Tuning a helical minibinder against an OmpA-like domain

A tyrosine on one of the target's helices lies amid the binding site, offering a ring for nonpolar contact and a hydroxyl for hydrogen bonding. The target is an OmpA-like domain-containing protein from unclassified Campylobacteraceae, and the binder is a 66-residue miniprotein with two helices. All structures and binding outcomes here are predictions from modeled complexes, not measurements.

Target sequence: MGTLLLSALLAGCAQKAPEVETAPPQPQVKAVDTGVNTMQEGQESVGYATVDDRIAAISKELQSIYFDTDKYNIRPSEEEKIQSDAVILNGDLAKDLNIKIEGNCDEWGTDEYNYALGLKRAKSVKDALNISGVEESRMTVVSYGESKPVCTEHNPDCWQENRRADIKLFPANL

Starting binder: NEELKRIIDQILDVLMQQLKALRDEERRRRRRASGGESEEEREIEREMKAMRKILKPYLKIIEKLL

Predicted starting complex, target first:
């Protein structure tokens, strides 16, 4: 009976979050410092022609984190993946990239519940990565709920594949 | 600003609990309805969807704050 009153608190919180992290863009210099290796003599250690190629290569090493039905805790079997991902994300090839953590759900449940569950799953991964040394300011959380399945068959193995959080990379060009 | 982030996470917990309760209530009411595509089942769906729609904008705000 009092649960709806707590929902009203959310609206107040959102209004108190001042949007002053505005976009008053700093004088940008946008000298190509990342992505393209334009100074190939001094930067052969990167070895990638574009930032997109570098992101693609790093993304092959990153592991998705899987969850049980209605759960958003990091299972013990997934903790090694978190530590491996954190090492990769802090490596020389990735440390200048920003991170989007995408929470996903299987097809069971309402859209809004699954959106919330996806938020919790992505937040759990963000927190675990932060504990493992990934700077919080690099990480953004999003949820897709059930709207972006990787498997569309209607069986338990497929539903497990969709109960996941994915780690995506993008350039830090704020 | 760790206190603000903790409060935001607590609000998300409450919203998720409310959404889970709505899901569970919808399941209970649908089991009591006559089977199939009855008008009662459609009305239950409309009511529960309306309640969920009230909460959706708050979830989107929470996402930006997490």
């Amino acid at each position: 009976m009092g649960t709806l009153l707590l929902s009203a608190l959310l609206a107040g919180c959102a209004q108190k979050a001042p949007e002053v992290e505005t976009a008053p863009p700093q004088p940008q210099v946008k000298a190509v410092d990342t992505g393209v290796n334009t100074m190939q003599e001094g930067q052969e250690s990167v070895g990638y022609a574009t930032v997109d190629d570098r992101i693609a290569a790093i993304s092959k090493e990153l592991q998705s984190i899987y969850f049980d039905t209605d759960k958003y805790n990091i299972r013990p079997s997934e903790e090694e993946k978190i530590q491996s991902d954190a090492v990769i994300l802090n490596g020389d090839l990735a440390k200048d990239l920003n991170i989007k953590i995408e929470g996903n759900c299987d097809e069971w449940g309402t859209d809004e519940y699954n959106y919330a569950l996806g938020l919790k799953r992505a937040k759990s991964v963000k927190d675990a990565l932060n504990i493992s040394g990934v700077e919080e300011s690099r990480m953004t959380v999003v949820s897709y709920g059930e709207s972006k399945p990787v498997c569309t068959e209607h069986n338990p193995d497929c539903w497990q594949e969709n109960r996941r959080a994915d780690i995506k990379l993008f350039p830090a060009n704020l | 600003n760790e206190e603000l982030k903790r409060i935001i996470d607590q609000i998300l917990d409450v919203l998720m609990q409310q959404l889970k309760a709505l899901r569970d209530e919808e399941r209970r009411r649908r089991r009591r309805a006559s089977g199939g595509e009855s008008e009662e089942e459609r009305e239950i769906e409309r009511e529960m969807k309306a309640m969920r729609k009230i909460l959706k904008p708050y979830l989107k705000i929470i996402e930006k704050l997490l």

That tyrosine is Tyr115, and its helix runs through Glu112, Tyr113, Ala116, Leu119 and Lys120. The binder lays both helices against this surface. Each candidate is made from the incumbent, the best design so far, and compared with it. Substitutions always refer to the binder.

The modeled complex suggests that E26L+L55I+L59I+L65Y loosens binding greatly. Of these positions only Leu59, on the second helix, has steady contacts, resting against the target's Glu112, Tyr115 and Ala116. Isoleucine keeps only Tyr115, and the binder shifts. Branching close to the backbone may suit this spot poorly, though the other substitutions could contribute.

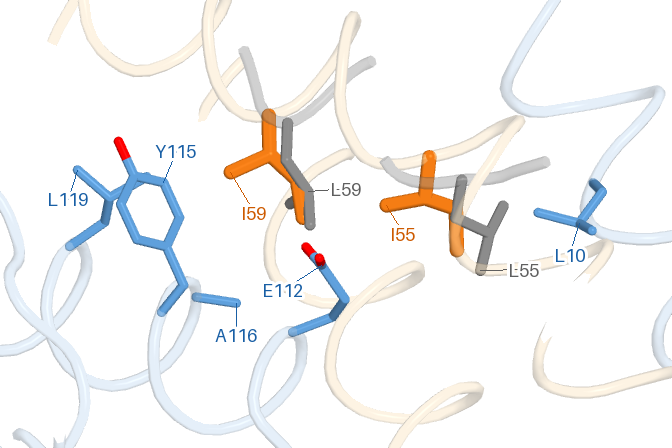
L59I and L55I near target Glu112, Tyr115 and Ala116, with the old binder overlaid on the new pose, old side chains gray, new ones orange and target residues blue. Each close-up shows one of several predicted models, with close polar atoms joined by dashes; a bond that most other predictions lack is treated as absent in the text.

Following L15G+L66M, the complex shows impaired binding in the prediction. At the binder's tip, Met66 retains leucine's contacts with target Leu119, Lys123, Lys126 and Val141. The binder nevertheless shifts, and its Lys5 loses a salt bridge to target Glu136. Position 15 has no steady target contact, but glycine there might weaken the first helix.

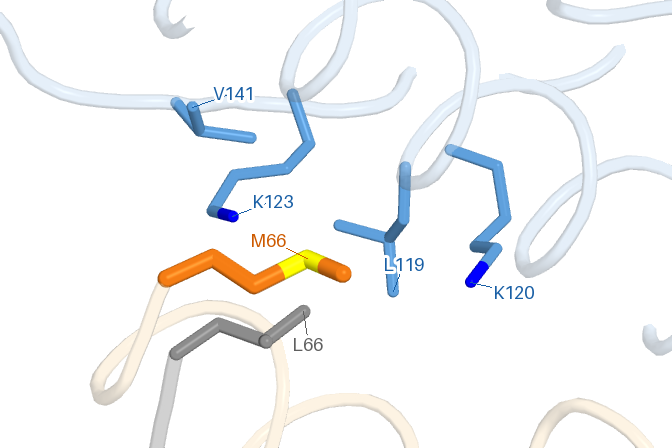
L66M beside target Leu119, Lys123 and Val141, with the old binder overlaid on the new pose.

The D9W+L12Q+Y58I+E63T variant will presumably bind much more weakly than the incumbent. The binder's Glu63 hydrogen-bonds to target Tyr115 and the backbone of Ser143; the shorter threonine merely lies against Tyr115 and Ala116. On the first helix, Trp9 trades a salt bridge with target Lys120 for packing, and polar Gln12 gives up leucine's contact with target Leu119. The binder adopts a different pose, and any of these losses could be responsible.

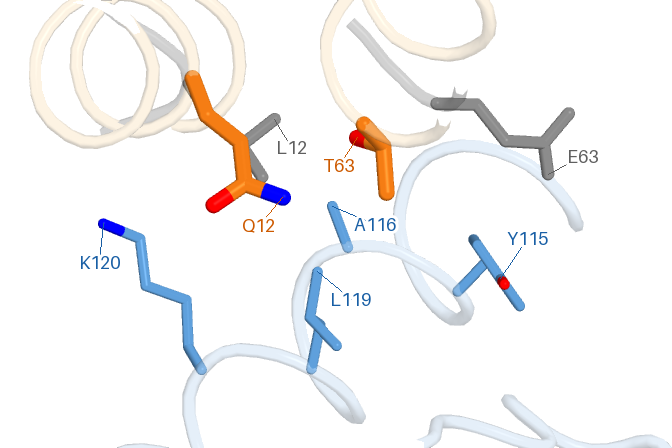
E63T and L12Q near target Tyr115, Ala116, Leu119 and Lys120, with the old binder overlaid on the new pose.

The sequence containing E63L+L65H is predicted to bind far more loosely. No reliable placement of the binder emerges, so new contacts cannot be read. Leu65 has no steady partner in the incumbent, which directs suspicion to position 63, where a leucine side chain cannot make glutamate's hydrogen bonds.

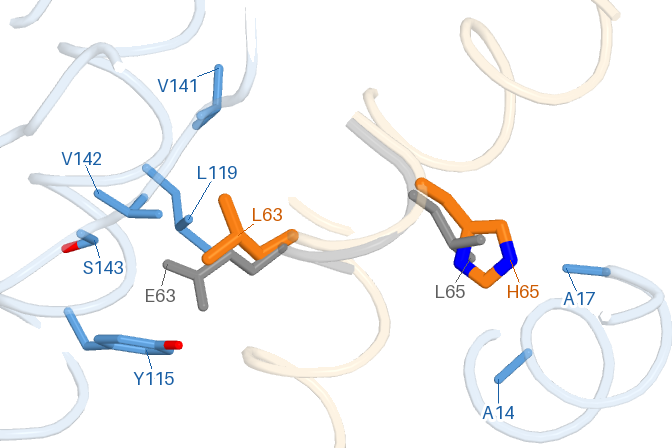
E63L and L65H near target Tyr115, Val142 and Ser143, with the variant overlaid on the earlier pose.

With E26Q+L59I, predicted binding goes down sharply. This time Ile59 retains all of leucine's partners, but the binder shifts, parting its Leu19 from target Glu112 and its Lys56 from Tyr115. Position 26 stays clear of the target. A second large loss involving Ile59 suggests that side-chain shape matters there, although both candidates also replace Glu26.

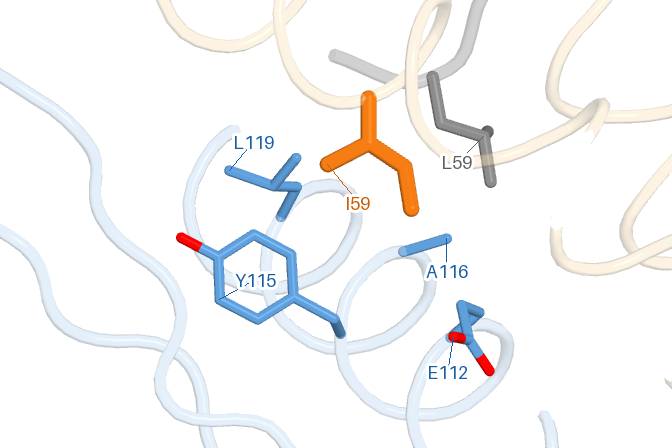
L59I beside target Glu112, Tyr115, Ala116 and Leu119.

The model suggests that R52L+K60G+I61Y+E63D loosens binding severely, leaving the pose uncertain. Leucine cannot replace the salt bridge from binder Arg52 to target Glu112, and glycine removes the Lys60 side chain that lies against target Tyr115. Asp63 keeps glutamate's charge but is one carbon shorter, so it may fall short of the same partners. These effects cannot be separated.

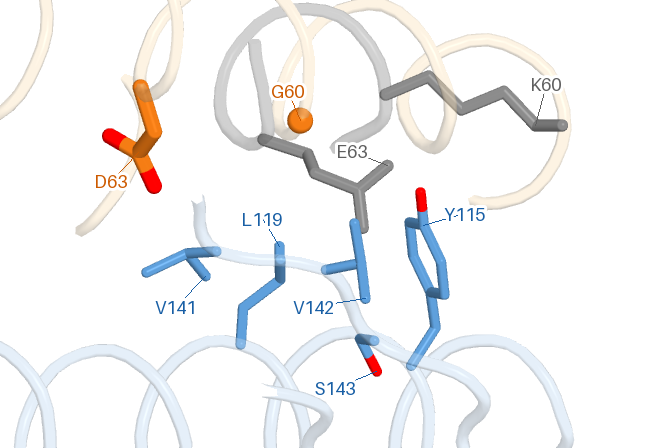
E63D and K60G near target Tyr115, Val142 and Ser143, with the variant overlaid on the earlier pose.

Following L15M+E63K, the modeled complex shows badly impaired binding and has no dependable arrangement. Met15 replaces a residue without steady target contacts. Lys63 has ample reach, but reverses the charge and donates hydrogen bonds where glutamate accepts them. Length alone therefore seems insufficient at this position.

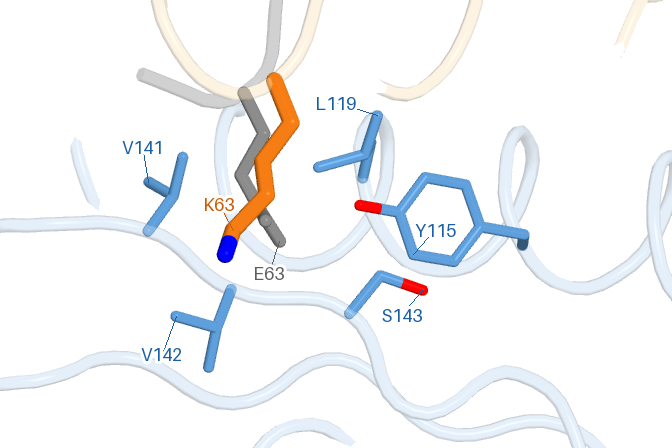
E63K beside target Tyr115, Leu119, Val142 and Ser143.

The M16R+E63F variant is expected to bind much more weakly, and the model cannot place it with confidence. In the incumbent, Met16 on the first helix nestles among target Tyr72, Tyr113, Ala116, Leu117 and Lys120. Arginine would bring a positive charge into this largely nonpolar patch, next to a lysine. Phe63 also forfeits the side-chain hydrogen bonds, so either substitution could be costly.

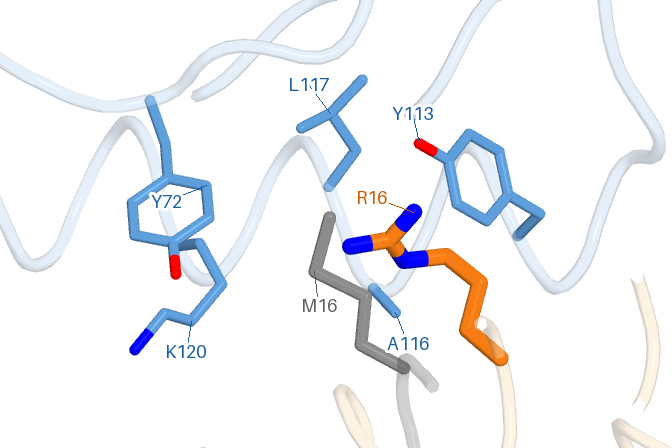
M16R near target Tyr72, Tyr113, Leu117 and Lys120, with the variant overlaid on the earlier pose.

The sequence containing L15Q+R23V+K56W+L66D binds far more loosely in the prediction, again without a trustworthy pose. Val23 cannot form arginine's salt bridge to target Asp70. Trp56 adds bulk beside target Glu112 and Tyr115, while Asp66 puts a charge where leucine meets target Leu119 and Val141. Each is a plausible liability.

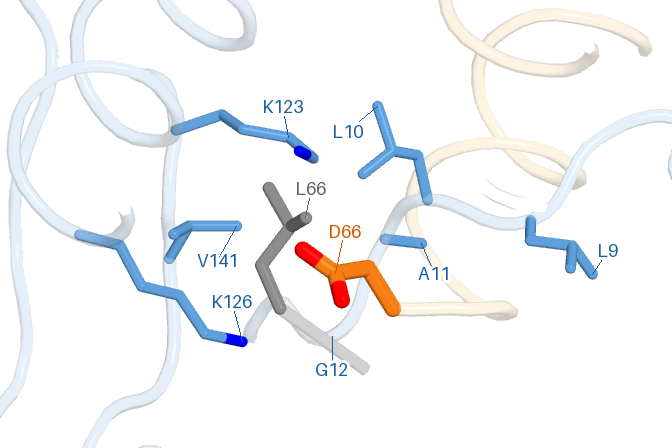
L66D near target Lys123, Lys126 and Val141.

With M16K+R23I+L59I+L65M, computed binding falls steeply and the binder's position is unresolved. Lys16, like arginine, would put charge in the nonpolar patch by target Tyr113 and Leu117. Ile23 removes the partner for target Asp70, and Ile59 recurs. The result agrees with earlier suspicions without isolating any of them.

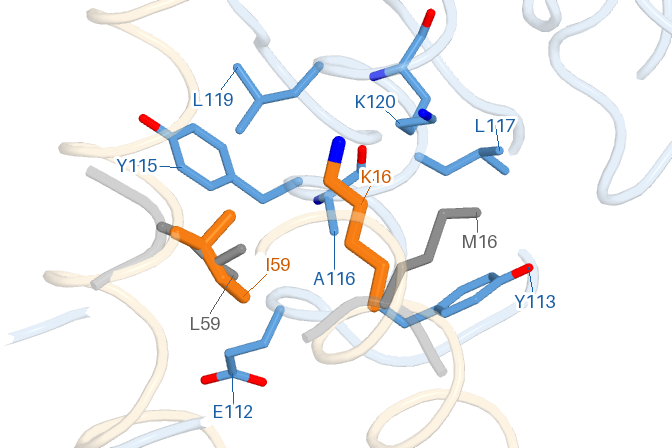
M16K and L59I near target Tyr113, Tyr115, Ala116 and Leu117, with the variant overlaid on the earlier pose.

The modeled complex suggests that R27W+K56L tightens binding. Leu56 lies against target Glu112 and Tyr115, as lysine does, and its compact nonpolar side chain may suit the ring better. Trp27 only grazes target Gly109. The binder shifts, bringing its Arg23 against target Gly109 and Thr110, while its Asp9 switches salt bridges from Lys120 to Lys123. The credit cannot be divided, and both substitutions pass into the new incumbent.

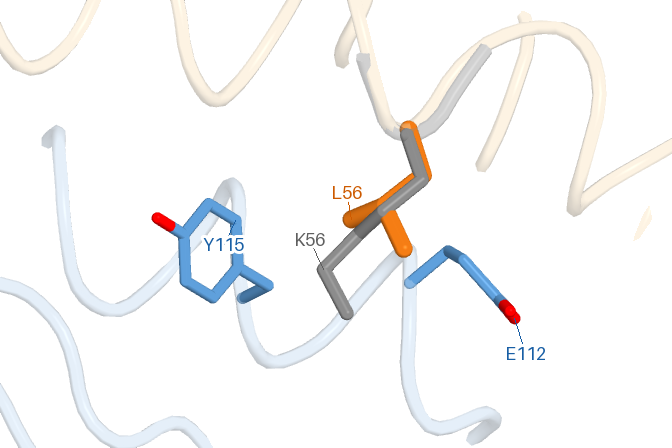
K56L beside target Glu112 and Tyr115, with the old binder overlaid on the new pose.

Following K5E+D9E+M16L+Q17K, the complex shows improved predicted binding. The longer Glu9 forms salt bridges with both Lys120 and Lys123 of the target, despite lying near its Asp127. Leu16 loses methionine's contact with Lys120 but keeps the rest of the patch, and Lys17 has no steady partner. Glu5 exchanges a salt bridge with target Glu136 for a like-charge approach, which seems unfavorable. Positions 9 and 16 are thus the likelier sources of the gain. All four substitutions are carried forward.

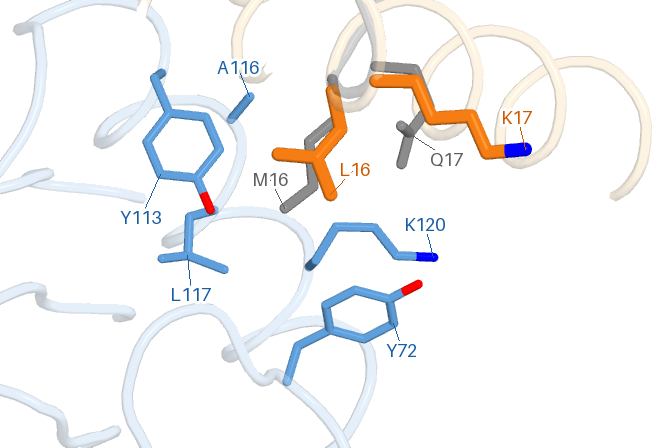
M16L and Q17K near target Tyr72, Tyr113, Leu117 and Lys120.

The E5R+S34G variant will presumably bind on par with the incumbent, which is retained. Arg5 restores a salt bridge to target Glu136, while Gly34 sits in the binder's loop, clear of the target. Elsewhere, binder Glu9 loses its bridge to Lys120. The changes may cancel, or charge at this edge of the site may matter little.

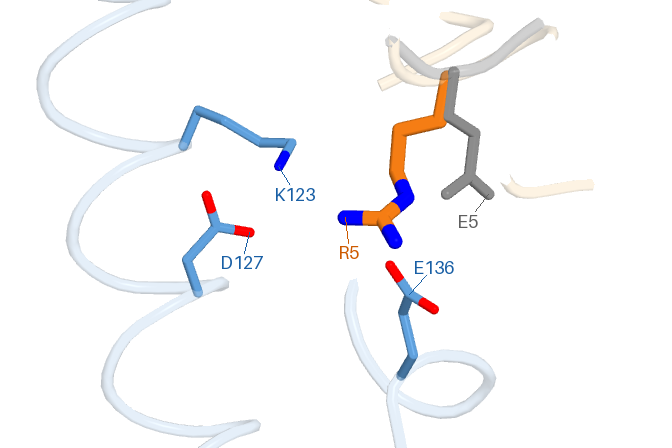
E5R near target Lys123, Asp127 and Glu136.

The sequence containing L15I+P57G is predicted to bind with essentially unchanged tightness and is not adopted. Neither position has a steady target contact, before or after. Binder Leu56 regains contact with target Glu112, while Leu66 loses Leu119. Unlike glycine, isoleucine preserves nonpolar bulk at position 15, which may explain why it is tolerated.

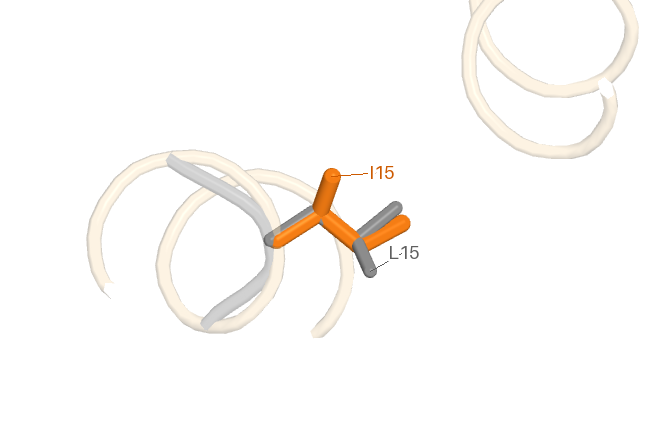
L15I, with no target residue close enough to be drawn.

With E5R+L19F+R23D+L56V, expected binding drops heavily. Asp23 hydrogen-bonds to target Thr110 but loses arginine's salt bridge to Asp70 and its contacts with Gly109 and Tyr113. The smaller Val56 touches target Glu112 instead of Tyr115, and binder Arg52 loses its bridge to Glu112. Phe19 keeps leucine's partners, target Glu112 and Tyr113. Since Arg5 is tolerated in an earlier candidate, the other three substitutions are the likelier causes.

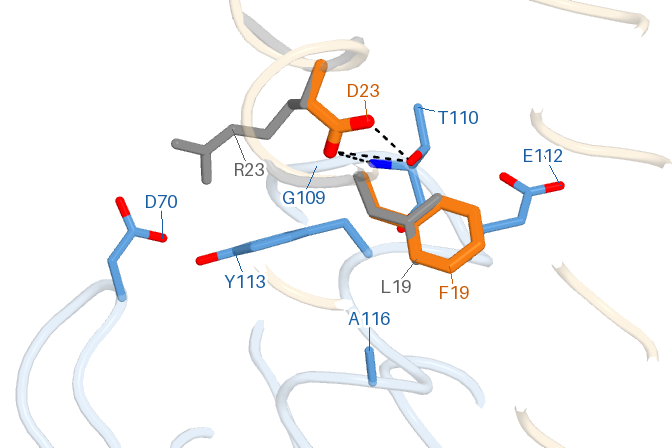
R23D and L19F near target Asp70, Thr110, Glu112 and Tyr113.

The model suggests that Q18I+A21K leaves binding about the same. Both positions lie on the first helix without steady target contacts, so the added nonpolar surface and charge apparently find nothing to engage. The incumbent stays.

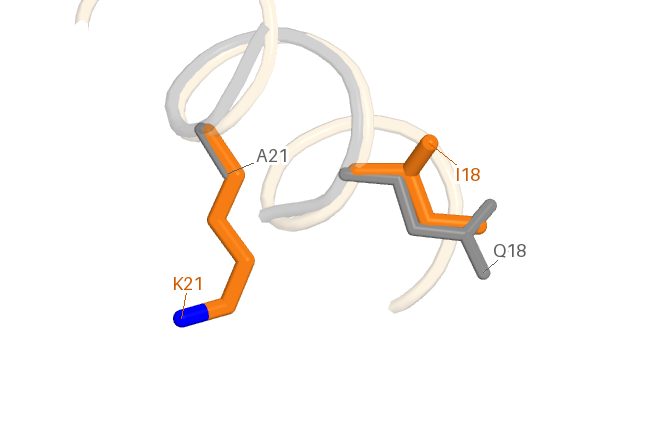
Q18I and A21K, with no target residue close enough to be drawn.

Following L22I+E41D, the complex shows virtually unchanged predicted binding. These conservative substitutions, one on each helix, neither make nor break a steady target contact, and they are not kept.

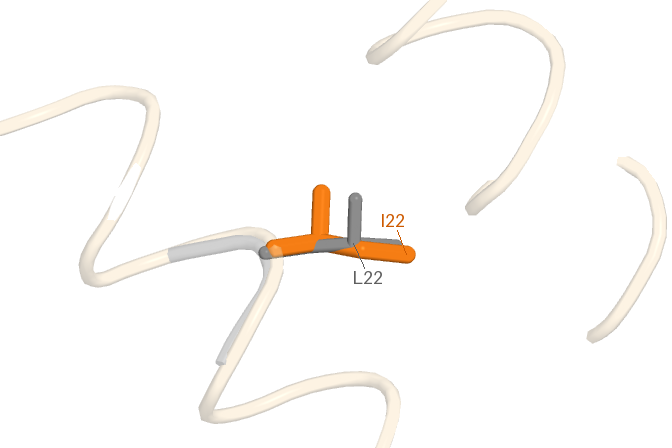
L22I, with no target residue close enough to be drawn.

The best design is therefore the starting binder with K5E+D9E+M16L+Q17K+R27W+K56L. It is predicted to bind far better than the start, and its interface is modeled with confidence.

Final binder: NEELERIIEQILDVLLKQLKALRDEEWRRRRRASGGESEEEREIEREMKAMRKILLPYLKIIEKLL

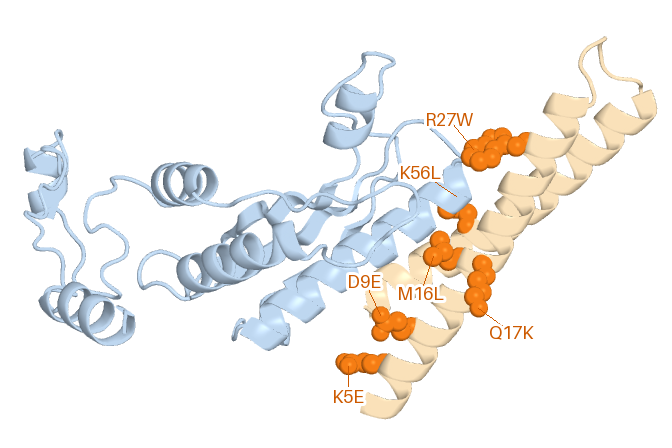
The whole final complex, with the target pale blue, the binder pale orange and side chains that differ from the start as orange spheres.

The predictions favor a nonpolar center on this target. Binder leucines 12, 16 and 19 cover the surface around target Tyr113, Ala116, Leu117 and Leu119. Leucines 56 and 59 meet target Tyr115, and Leu66 reaches Val141.

Around that center, the predictions favor long polar side chains. Glutamate at binder position 63 bonds to target Tyr115 and Ser143, and every candidate replacing it fares far worse, though always alongside other substitutions. Arg23 and Arg52 answer the target's Asp70 and Glu112, while Glu9 and Asp13 answer its Lys120, with Glu9 also reaching Lys123.

With the same caveat about combined substitutions, the models argue against positive charge at binder position 16, isoleucine at 59, loss of arginine at 23, and tryptophan or valine at 56. Charge at position 5 appears negotiable, and the substitutions tried at 18, 21, 22 and 41 bring little predicted gain or loss.